# Side-chain changes in a minibinder against a carbonic anhydrase

A phenylalanine on a loop, just after a histidine and a proline, marks the binding site on this carbonic anhydrase from Oceanobacillus arenosus. A 63-residue minibinder meets that loop and a second proline-bearing stretch with the first two of its three helices.

Target sequence: MEINEMKKMLFVIGTNPEMEQLIKKEIKHIDPKNIIILQRFHPEILHPFDDLMKDILISVYLEGVQEIYVAEDDIEYTNNIYSSLSQNKELQQKIKAFDSTEITKSSENDISEWLIGKSLDNKIESNTKIIREHPLMPSEVVVNKLYPDKKNSKLLLNRDI

Starting binder: SSSSSEESRELLEIVQRMVRQIENLEEAADFLRRMIPLFKGYDPELVEQLEELLAELEARARQ

Modelled complex:
Amino acid sequence: MEINEMKKMLFVIGTNPEMEQLIKKEIKHIDPKNIIILQRFHPEILHPFDDLMKDILISVYLEGVQEIYVAEDDIEYTNNIYSSLSQNKELQQKIKAFDSTEITKSSENDISEWLIGKSLDNKIESNTKIIREHPLMPSEVVVNKLYPDKKNSKLLLNRDI
Amino acid sequence: SSSSSEESRELLEIVQRMVRQIENLEEAADFLRRMIPLFKGYDPELVEQLEELLAELEARARQ
């Protein structure tokens, strides 16, 4: 992976430990003042008004981010998060109790969708597109997608082709 | 379903509100032209509604 150590960088990443370790390895010699990390269990930008997109824009305008790196969590890892939450008995019991009081007014899926996020056909490449093409994103900001090379324990950059 | 339709309506209302705050009609249309593609992977039904809004703005800008 090729990183410009002199520029302010933003990493938009999930929680997959394999990806997190690769990123930490790549940036460990870079001045921490030049690095911002936005980490989410669900790092998908659902639409241009998403709270994550807002934080990205704030990082650009307030903190002077010049390069953005978007890391992809694979589908298996993402599904494991959902599966783990679905198997948590205390959480599921509370969701059921909440729905039975009619507080949600519609269906039990509303609470689950709020916590877990909506299932999307979008890929991490859609995050890159939304960020890069956002009307409020300065054209000077470079947006890169990161891919893990698990066989060589390293990160690959911009595989758009 | 009703949950998906309600979310689309809320996002449409947000976009409409932002567009109304832009005084110049051609700038409002330009903003909407750039915004619409960003919804295509998320909500195609919303995209159709936003394209109708864009057509209305373009017609008004020609007047």
């Amino acid at each position: 992976m090729e990183i410009n150590e002199m520029k302010k960088m933003l990493f938009v990443i999930g929680t997959n430990p394999e990806m997190e370790q690769l990123i930490k390895k790549e940036i460990k010699h870079i001045d921490p003042k030049n690095i911002i990390i936005l980490q989410r269990f669900h790092p998908e930008i659902l639409h241009p008004f998403d709270d994550l997109m807002k934080d990205i824009l704030i990082s650009v305008y307030l903190e002077g981010v010049q390069e953005i790196y978007v890391a992809e969590d694979d589908i298996e890892y993402t599904n494991n998060i959902y599966s783990s939450l679905s198997q948590n008995k205390e959480l599921q019991q509370k969701i059921k109790a909440f729905d039975s009081t009619e507080i949600t007014k519609s269906s039990e899926n509303d609470i689950s969708e709020w916590l877990i996020g909506k299932s999307l056909d979008n890929k991490i490449e859609s995050n890159t597109k939304i960020i890069r093409e956002h009307p409020l994103m300065p054209s000077e900001v470079v947006v890169n997608k990161l891919y893990p090379d698990k066989k060589n324990s390293k990160l690959l950059l911009n595989r758009d082709i | 379903s009703s949950s998906s339709s309600e979310e689309s309506r809320e996002l449409l209302e947000i976009v409409q509100r932002m567009v109304r705050q832009i005084e110049n009609l051609e700038e409002a249309a330009d903003f909407l032209r750039r915004m619409i593609p960003l919804f295509k992977g998320y909500d195609p039904e919303l995209v159709e509604q936003l394209e109708e809004l864009l057509a209305e703005l373009e017609a008004r800008a020609r007047q």

Every structure and binding outcome here is computed, not measured. Each variant is made from the baseline, the best design so far, and compared with it.

## Variant 1: E7Q

E7Q ranks about level with the starting design. Binder Glu7, on helix 1, forms a salt bridge with target Lys118, whereas neutral Gln7 only grazes target His47. The charge pair appears dispensable, and the baseline stays.

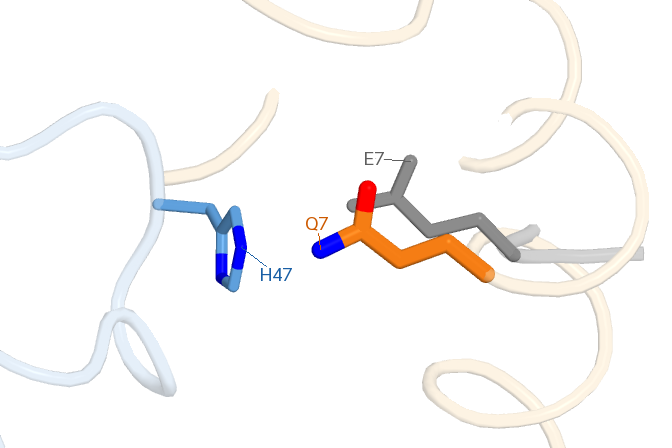
E7Q beside target His47, with the old side chain gray, the new one orange and target residues blue. Dashes in these pictures mark polar contacts in a single prediction; the text counts only contacts that most of the models share.

## Variant 2: L11M/I14L/R34M/L38A

L11M/I14L/R34M/L38A is predicted to weaken binding. In the baseline, Leu11 and Ile14 lie against target Phe49, Arg34 against target Pro135, and Leu38 against target Pro48 and Glu133. Alanine would leave much of the leucine's space empty, but the variant has no reliable pose in which to check this.

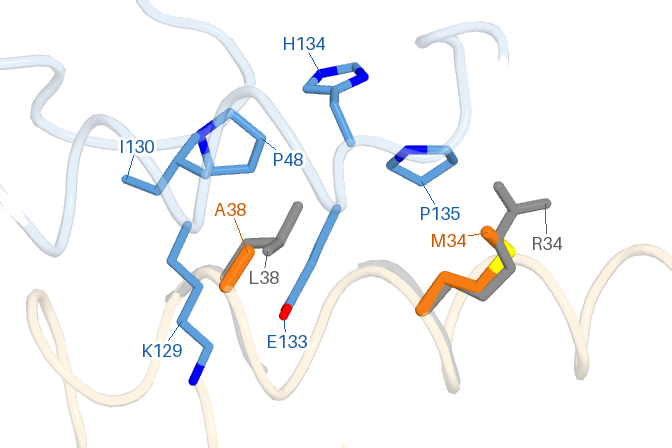
L38A and R34M near target Pro48, Glu133 and Pro135.

## Variant 3: M18Q/F31Y/L38Q/F39L

M18Q/F31Y/L38Q/F39L ranks lower, and its placement is uncertain. Binder Met18 normally meets target Phe49, Phe31 meets target Pro135, and Phe39 spans target His47, Pro48 and Phe49. Adding polar groups at 18, 31 and 38 while shrinking the side chain at 39 plausibly spoils a largely nonpolar fit.

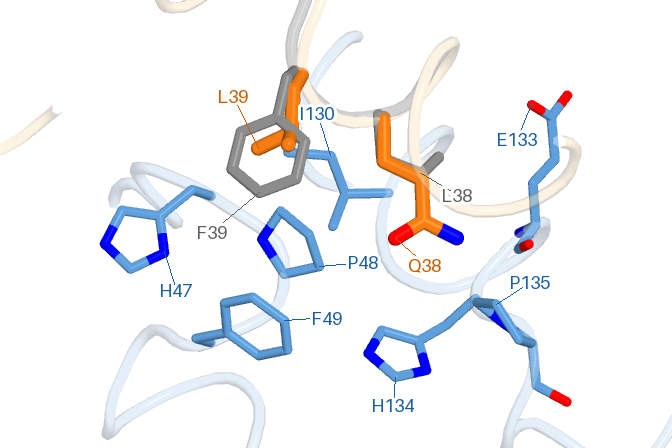
L38Q and F39L near target His47, Pro48, Phe49 and Glu133.

## Variant 4: V15A/E56R

For V15A/E56R the predicted effect is positive, and this becomes the baseline. Binder Ala15 keeps valine's contact with target Phe49, perhaps giving the ring more room while suiting the helix better. Position 56, on helix 3, makes no lasting target contact as either residue. The two contributions cannot be separated.

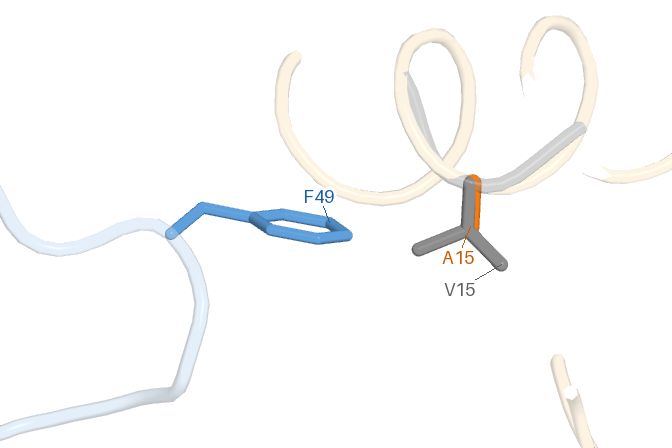
V15A next to target Phe49.

## Variant 5: L11F/M18E/L38I/G41Y

L11F/M18E/L38I/G41Y ranks far lower. Binder Leu11 and Met18 both contact target Phe49, so the variant brings extra bulk and a charge toward that ring. It also reshapes Leu38 and puts tyrosine where Gly41 skims target Asn122 and Ile124. No dependable pose emerges to show which change matters.

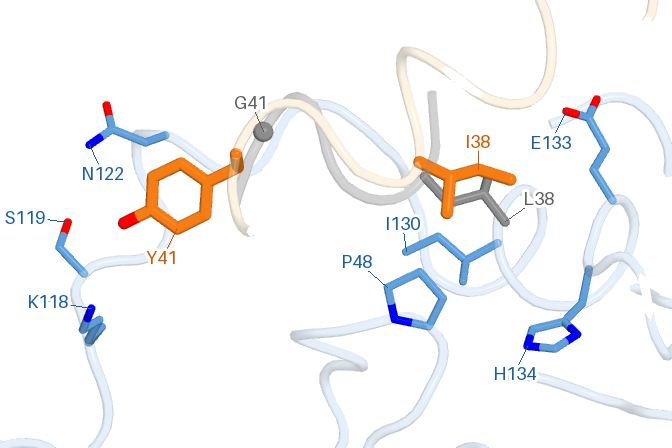
L38I and G41Y near target Pro48, Asn122 and Glu133.

## Variant 6: S1A/L11A

S1A/L11A is predicted to weaken binding greatly, leaving the pose unresolved. Ser1, at the binder's tip, has no persistent target contact, while Leu11 rests on target His47 and Phe49. Losing the leucine's nonpolar bulk is the likelier cause, though it is not tested alone.

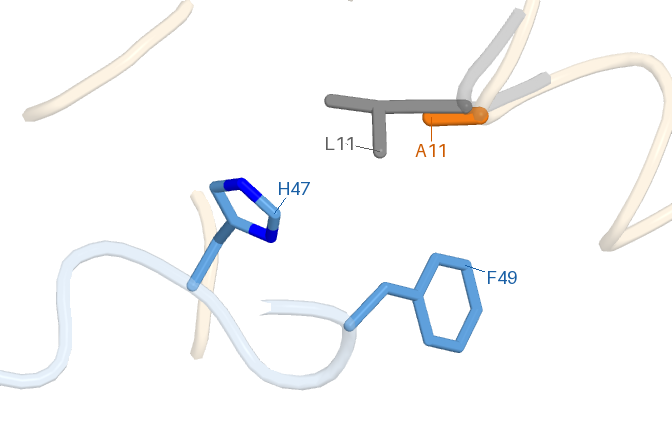
L11A beside target His47 and Phe49.

## Variant 7: E7Q/R34A/L38V/F39L

The predicted effect of E7Q/R34A/L38V/F39L is strongly negative, with no settled pose. Binder Glu7 only brushes target His47 in this baseline, and E7Q was neutral earlier. Suspicion therefore falls on helix 2, where smaller side chains would cover less of target Pro48, Pro135 and their neighbors.

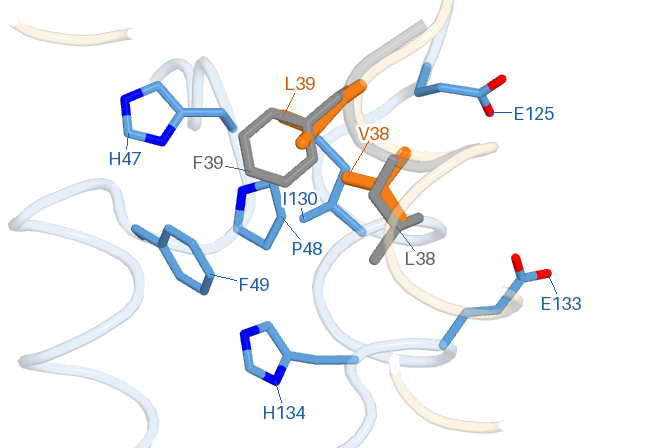
L38V and F39L near target His47, Pro48, Phe49 and Glu133.

## Variant 8: M35L

M35L is predicted to strengthen binding substantially and is carried forward. Binder Leu35, on helix 2, touches the same target residues as methionine: Pro48, Phe49 and Pro135. Since the partners are unchanged, the gain probably comes from fit. Branched, less flexible leucine may nest among these rings with less freedom to lose on binding.

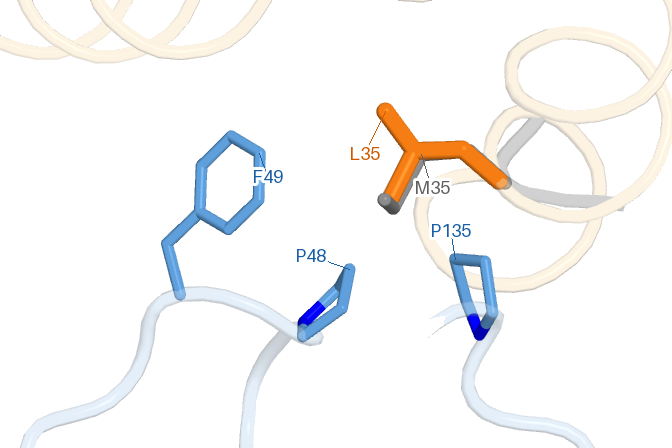
M35L among target Pro48, Phe49 and Pro135.

## Variant 9: A15E/F31E/L35D/Y42F

A15E/F31E/L35D/Y42F ranks far below the new baseline and cannot be placed reliably. Carboxylates replace the binder's nonpolar contacts with target Phe49, Pro48, Pro135 and Leu136, and burying such charges is usually costly. Binder Tyr42, which lies on target Leu46 and His47, also loses its hydroxyl, with unknown effect.

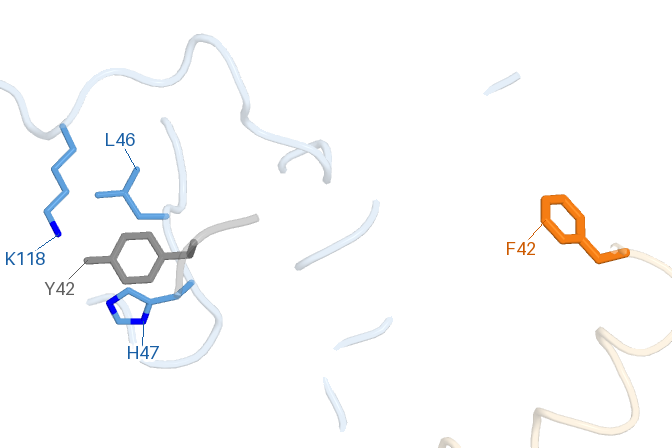
Y42F near target Leu46, His47 and Lys118.

## Variant 10: F39M/G41P

For F39M/G41P the predicted effect is large and negative. Binder Met39 still reaches target His47, Pro48 and Phe49, and Pro41 presses on target Ile124, which glycine only skimmed, but the binder shifts. Arg34 gains a hydrogen bond to the backbone of target Met137, Leu38 reaches target His134, and Tyr42 reaches target Pro48. Meanwhile Ile14, Ala15 and Met18 lose target Phe49, apparently a poor exchange.

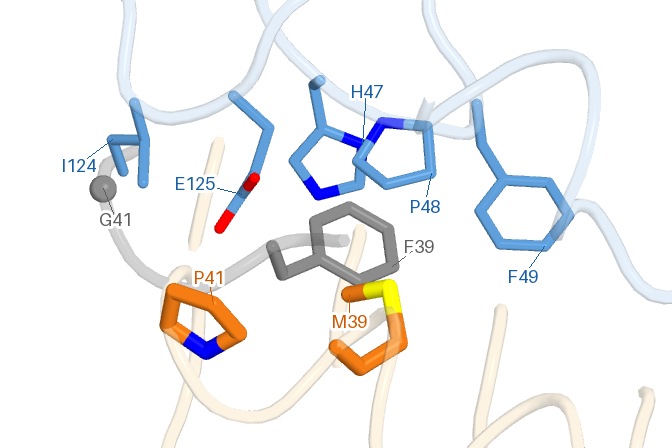
F39M and G41P near target His47, Pro48, Phe49 and Ile124.

## Variant 11: G41P/E48R

G41P/E48R leaves the ranking essentially unchanged and is not kept. Binder Pro41 loses glycine's faint touch on target Ile124, and binder position 48, on helix 3, has no consistent target contact either way. Proline seems tolerated here, which points to F39M as the trouble in variant 10.

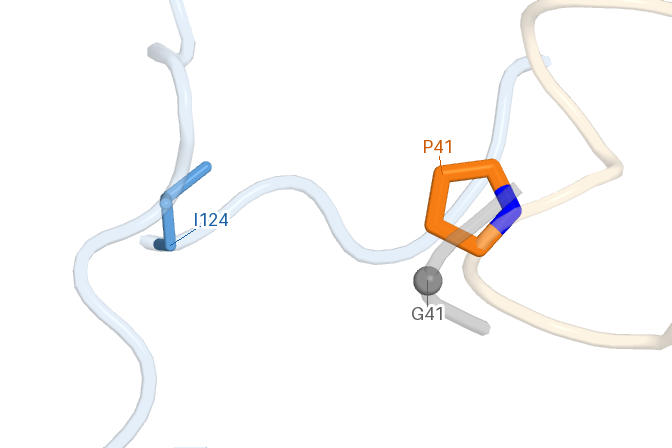
G41P near target Ile124.

## Variant 12: I14Q/M18I/A29I/G41P

I14Q/M18I/A29I/G41P ranks higher, and all four substitutions enter the baseline. Binder Gln14 and Ile18 both retain contact with target Phe49. Glutamine can lay its methylenes against a ring while its amide stays solvated, and isoleucine offers a firmer surface than methionine. Binder Ile29 makes no regular target contact, and Pro41 just brushes target Glu125. These contacts do not identify the source of the gain.

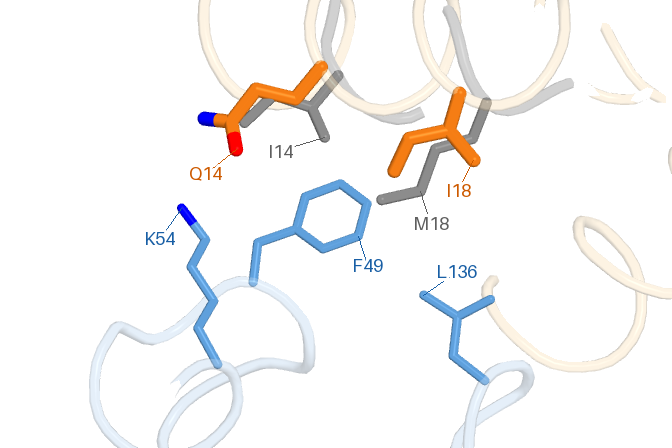
I14Q and M18I near target Phe49, Lys54 and Leu136.

## Variant 13: F31V/R34N

F31V/R34N is predicted to weaken binding sharply. In the baseline, Phe31 covers target Pro135 and Leu136, while Arg34 lies along Pro135 and hydrogen-bonds to the backbone of target His134. Both replacements are much shorter and probably fall short of this loop, although the pose is too uncertain to tell.

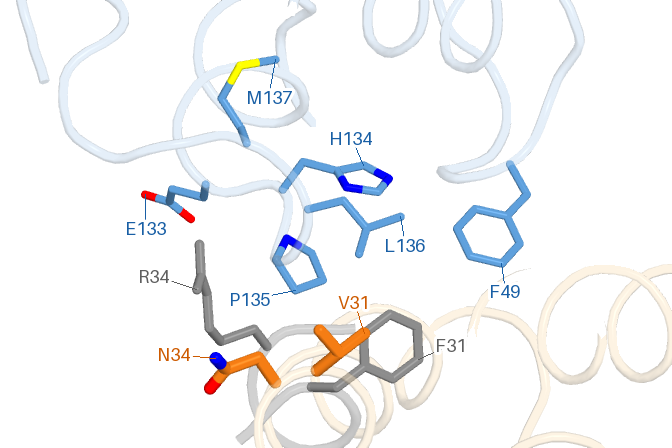
R34N and F31V near target His134, Pro135 and Leu136.

## Variant 14: R60E

R60E has a neutral predicted effect, so the baseline stands. Neither arginine nor glutamate at this position on binder helix 3 engages the target steadily, which may be why reversing the charge matters so little.

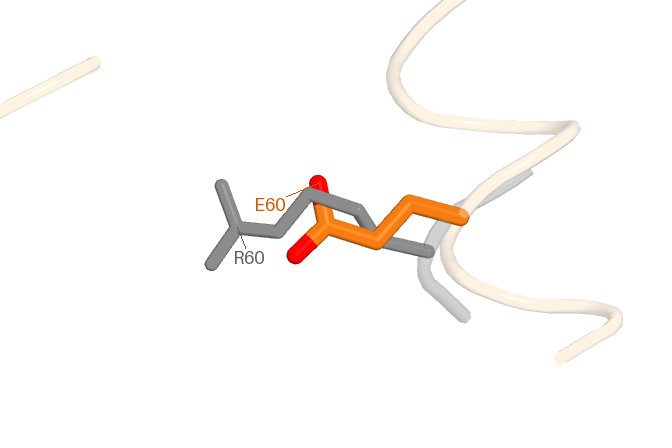
R60E, with no target residue close enough to draw.

## Variant 15: E7N/Q14M/L35R/Y42F

E7N/Q14M/L35R/Y42F ranks much lower and yields no trustworthy pose. Arginine brings a long, charged side chain to where binder Leu35 nestles among target Pro48, Phe49 and Pro135. That looks like the greatest mismatch, but the changes facing target His47, Phe49 and Leu46 may contribute.

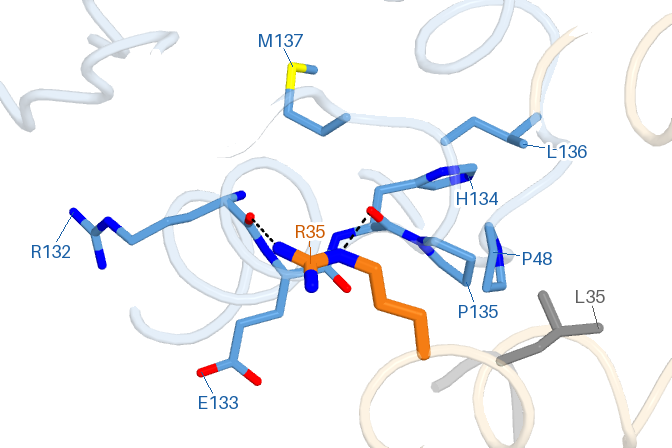
L35R near target Pro48, His134 and Pro135.

## Variant 16: I18L/R34E/L35P/Y42F

For I18L/R34E/L35P/Y42F the predicted effect is strongly negative, and the placement is again uncertain. Glutamate cannot donate binder Arg34's hydrogen bond to the backbone of target His134. Proline at 35 removes the leucine contact and may kink helix 2. These changes could mask any effect of the milder substitutions at 18 and 42.

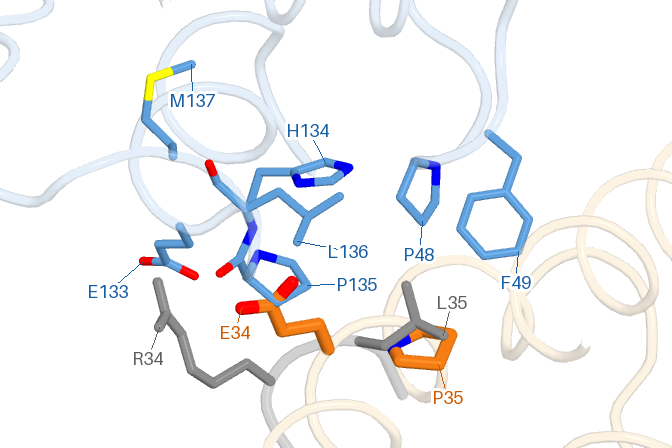
R34E and L35P near target Pro48, Phe49, His134 and Pro135.

## Variant 17: E7S/L11M/L35I/L38F

E7S/L11M/L35I/L38F is predicted to weaken binding markedly, with no clear pose. Binder Glu7 is marginal, but Leu11 contacts target Phe49, and Leu35 and Leu38 share target Pro48. All three leucine replacements remain hydrophobic, which suggests that shape matters as well as nonpolar character.

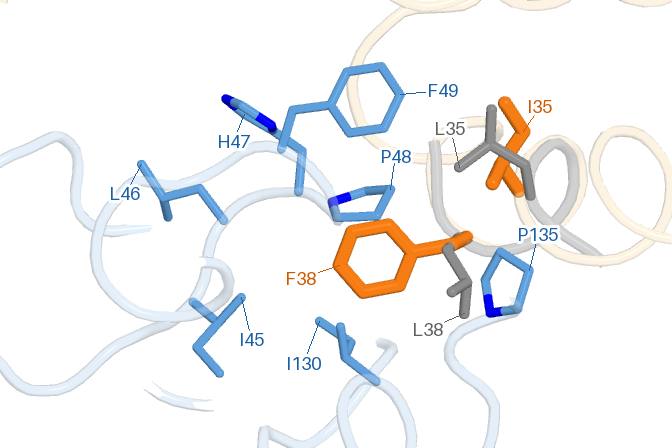
L38F and L35I near target Pro48, Phe49, Ile130 and Pro135.

## Variant 18: E7Q/Q14M/F31R/Y42R

E7Q/Q14M/F31R/Y42R ranks far lower and has no well-defined pose. Besides the helix 1 changes, flexible, charged arginines replace binder Phe31, on target Pro135 and Leu136, and Tyr42, on target Leu46 and His47. Losing aromatic cover at both ends of the helix 2 contact strip is a plausible cause.

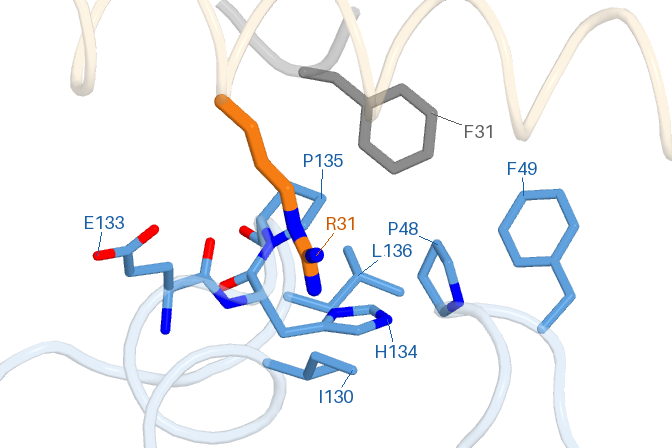
F31R near target Pro135 and Leu136.

## Variant 19: F39M

F39M alone is predicted to weaken binding greatly. Binder Met39 keeps phenylalanine's partners, target His47, Pro48 and Phe49, yet the pose moves much as in variant 10. Binder Leu38, Pro41 and Tyr42 gain target His134, Ile124 and Pro48, respectively, while Gln14, Ala15 and Ile18 lose target Phe49. The rigid ring at 39 seems to set the angle that lets helix 1 engage.

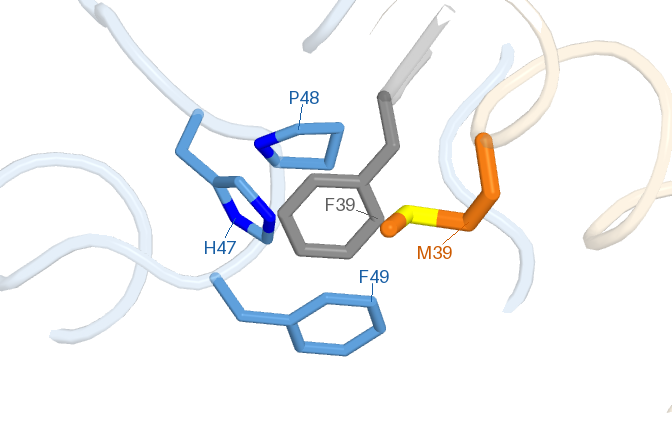
F39M beside target His47, Pro48 and Phe49.

## The final design and what the target wants

The best design is variant 12, which carries I14Q/V15A/M18I/A29I/M35L/G41P/E56R. It ranks far higher than the start, and its interface is predicted with confidence.

Final binder: SSSSSEESRELLEQAQRIVRQIENLEEAIDFLRRLIPLFKPYDPELVEQLEELLARLEARARQ

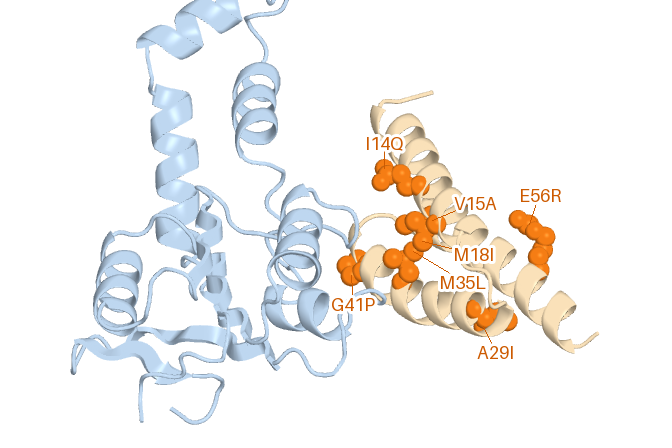
The final complex, with the target pale blue, the binder pale orange and side chains that differ from the start as orange spheres.

The predictions favor a closely fitted, mostly nonpolar surface over target Pro48, Phe49 and Pro135. The firmest evidence comes from single substitutions on binder helix 2: position 35 prefers leucine to methionine, and position 39 prefers phenylalanine to methionine. On helix 1, Leu11, Gln14, a small Ala15 and Ile18 gather around target Phe49.

The rest of helix 2 offers Phe31 to target Pro135 and Leu136, Arg34 to Pro135 and the backbone of target His134, Leu38 to target Pro48 and Glu133, and Tyr42 to target Leu46 and His47. Every variant altering these residues or Leu11 ranks lower, but always with several substitutions, so their individual importance is inferred. Binder positions 7, 41, 48 and 60 appear more permissive.

The models argue against putting charges into the nonpolar center, shortening the side chains that reach the target's prolines, or placing proline in the middle of helix 2. They also disfavor gaining peripheral contacts at the cost of pulling helix 1 away from target Phe49.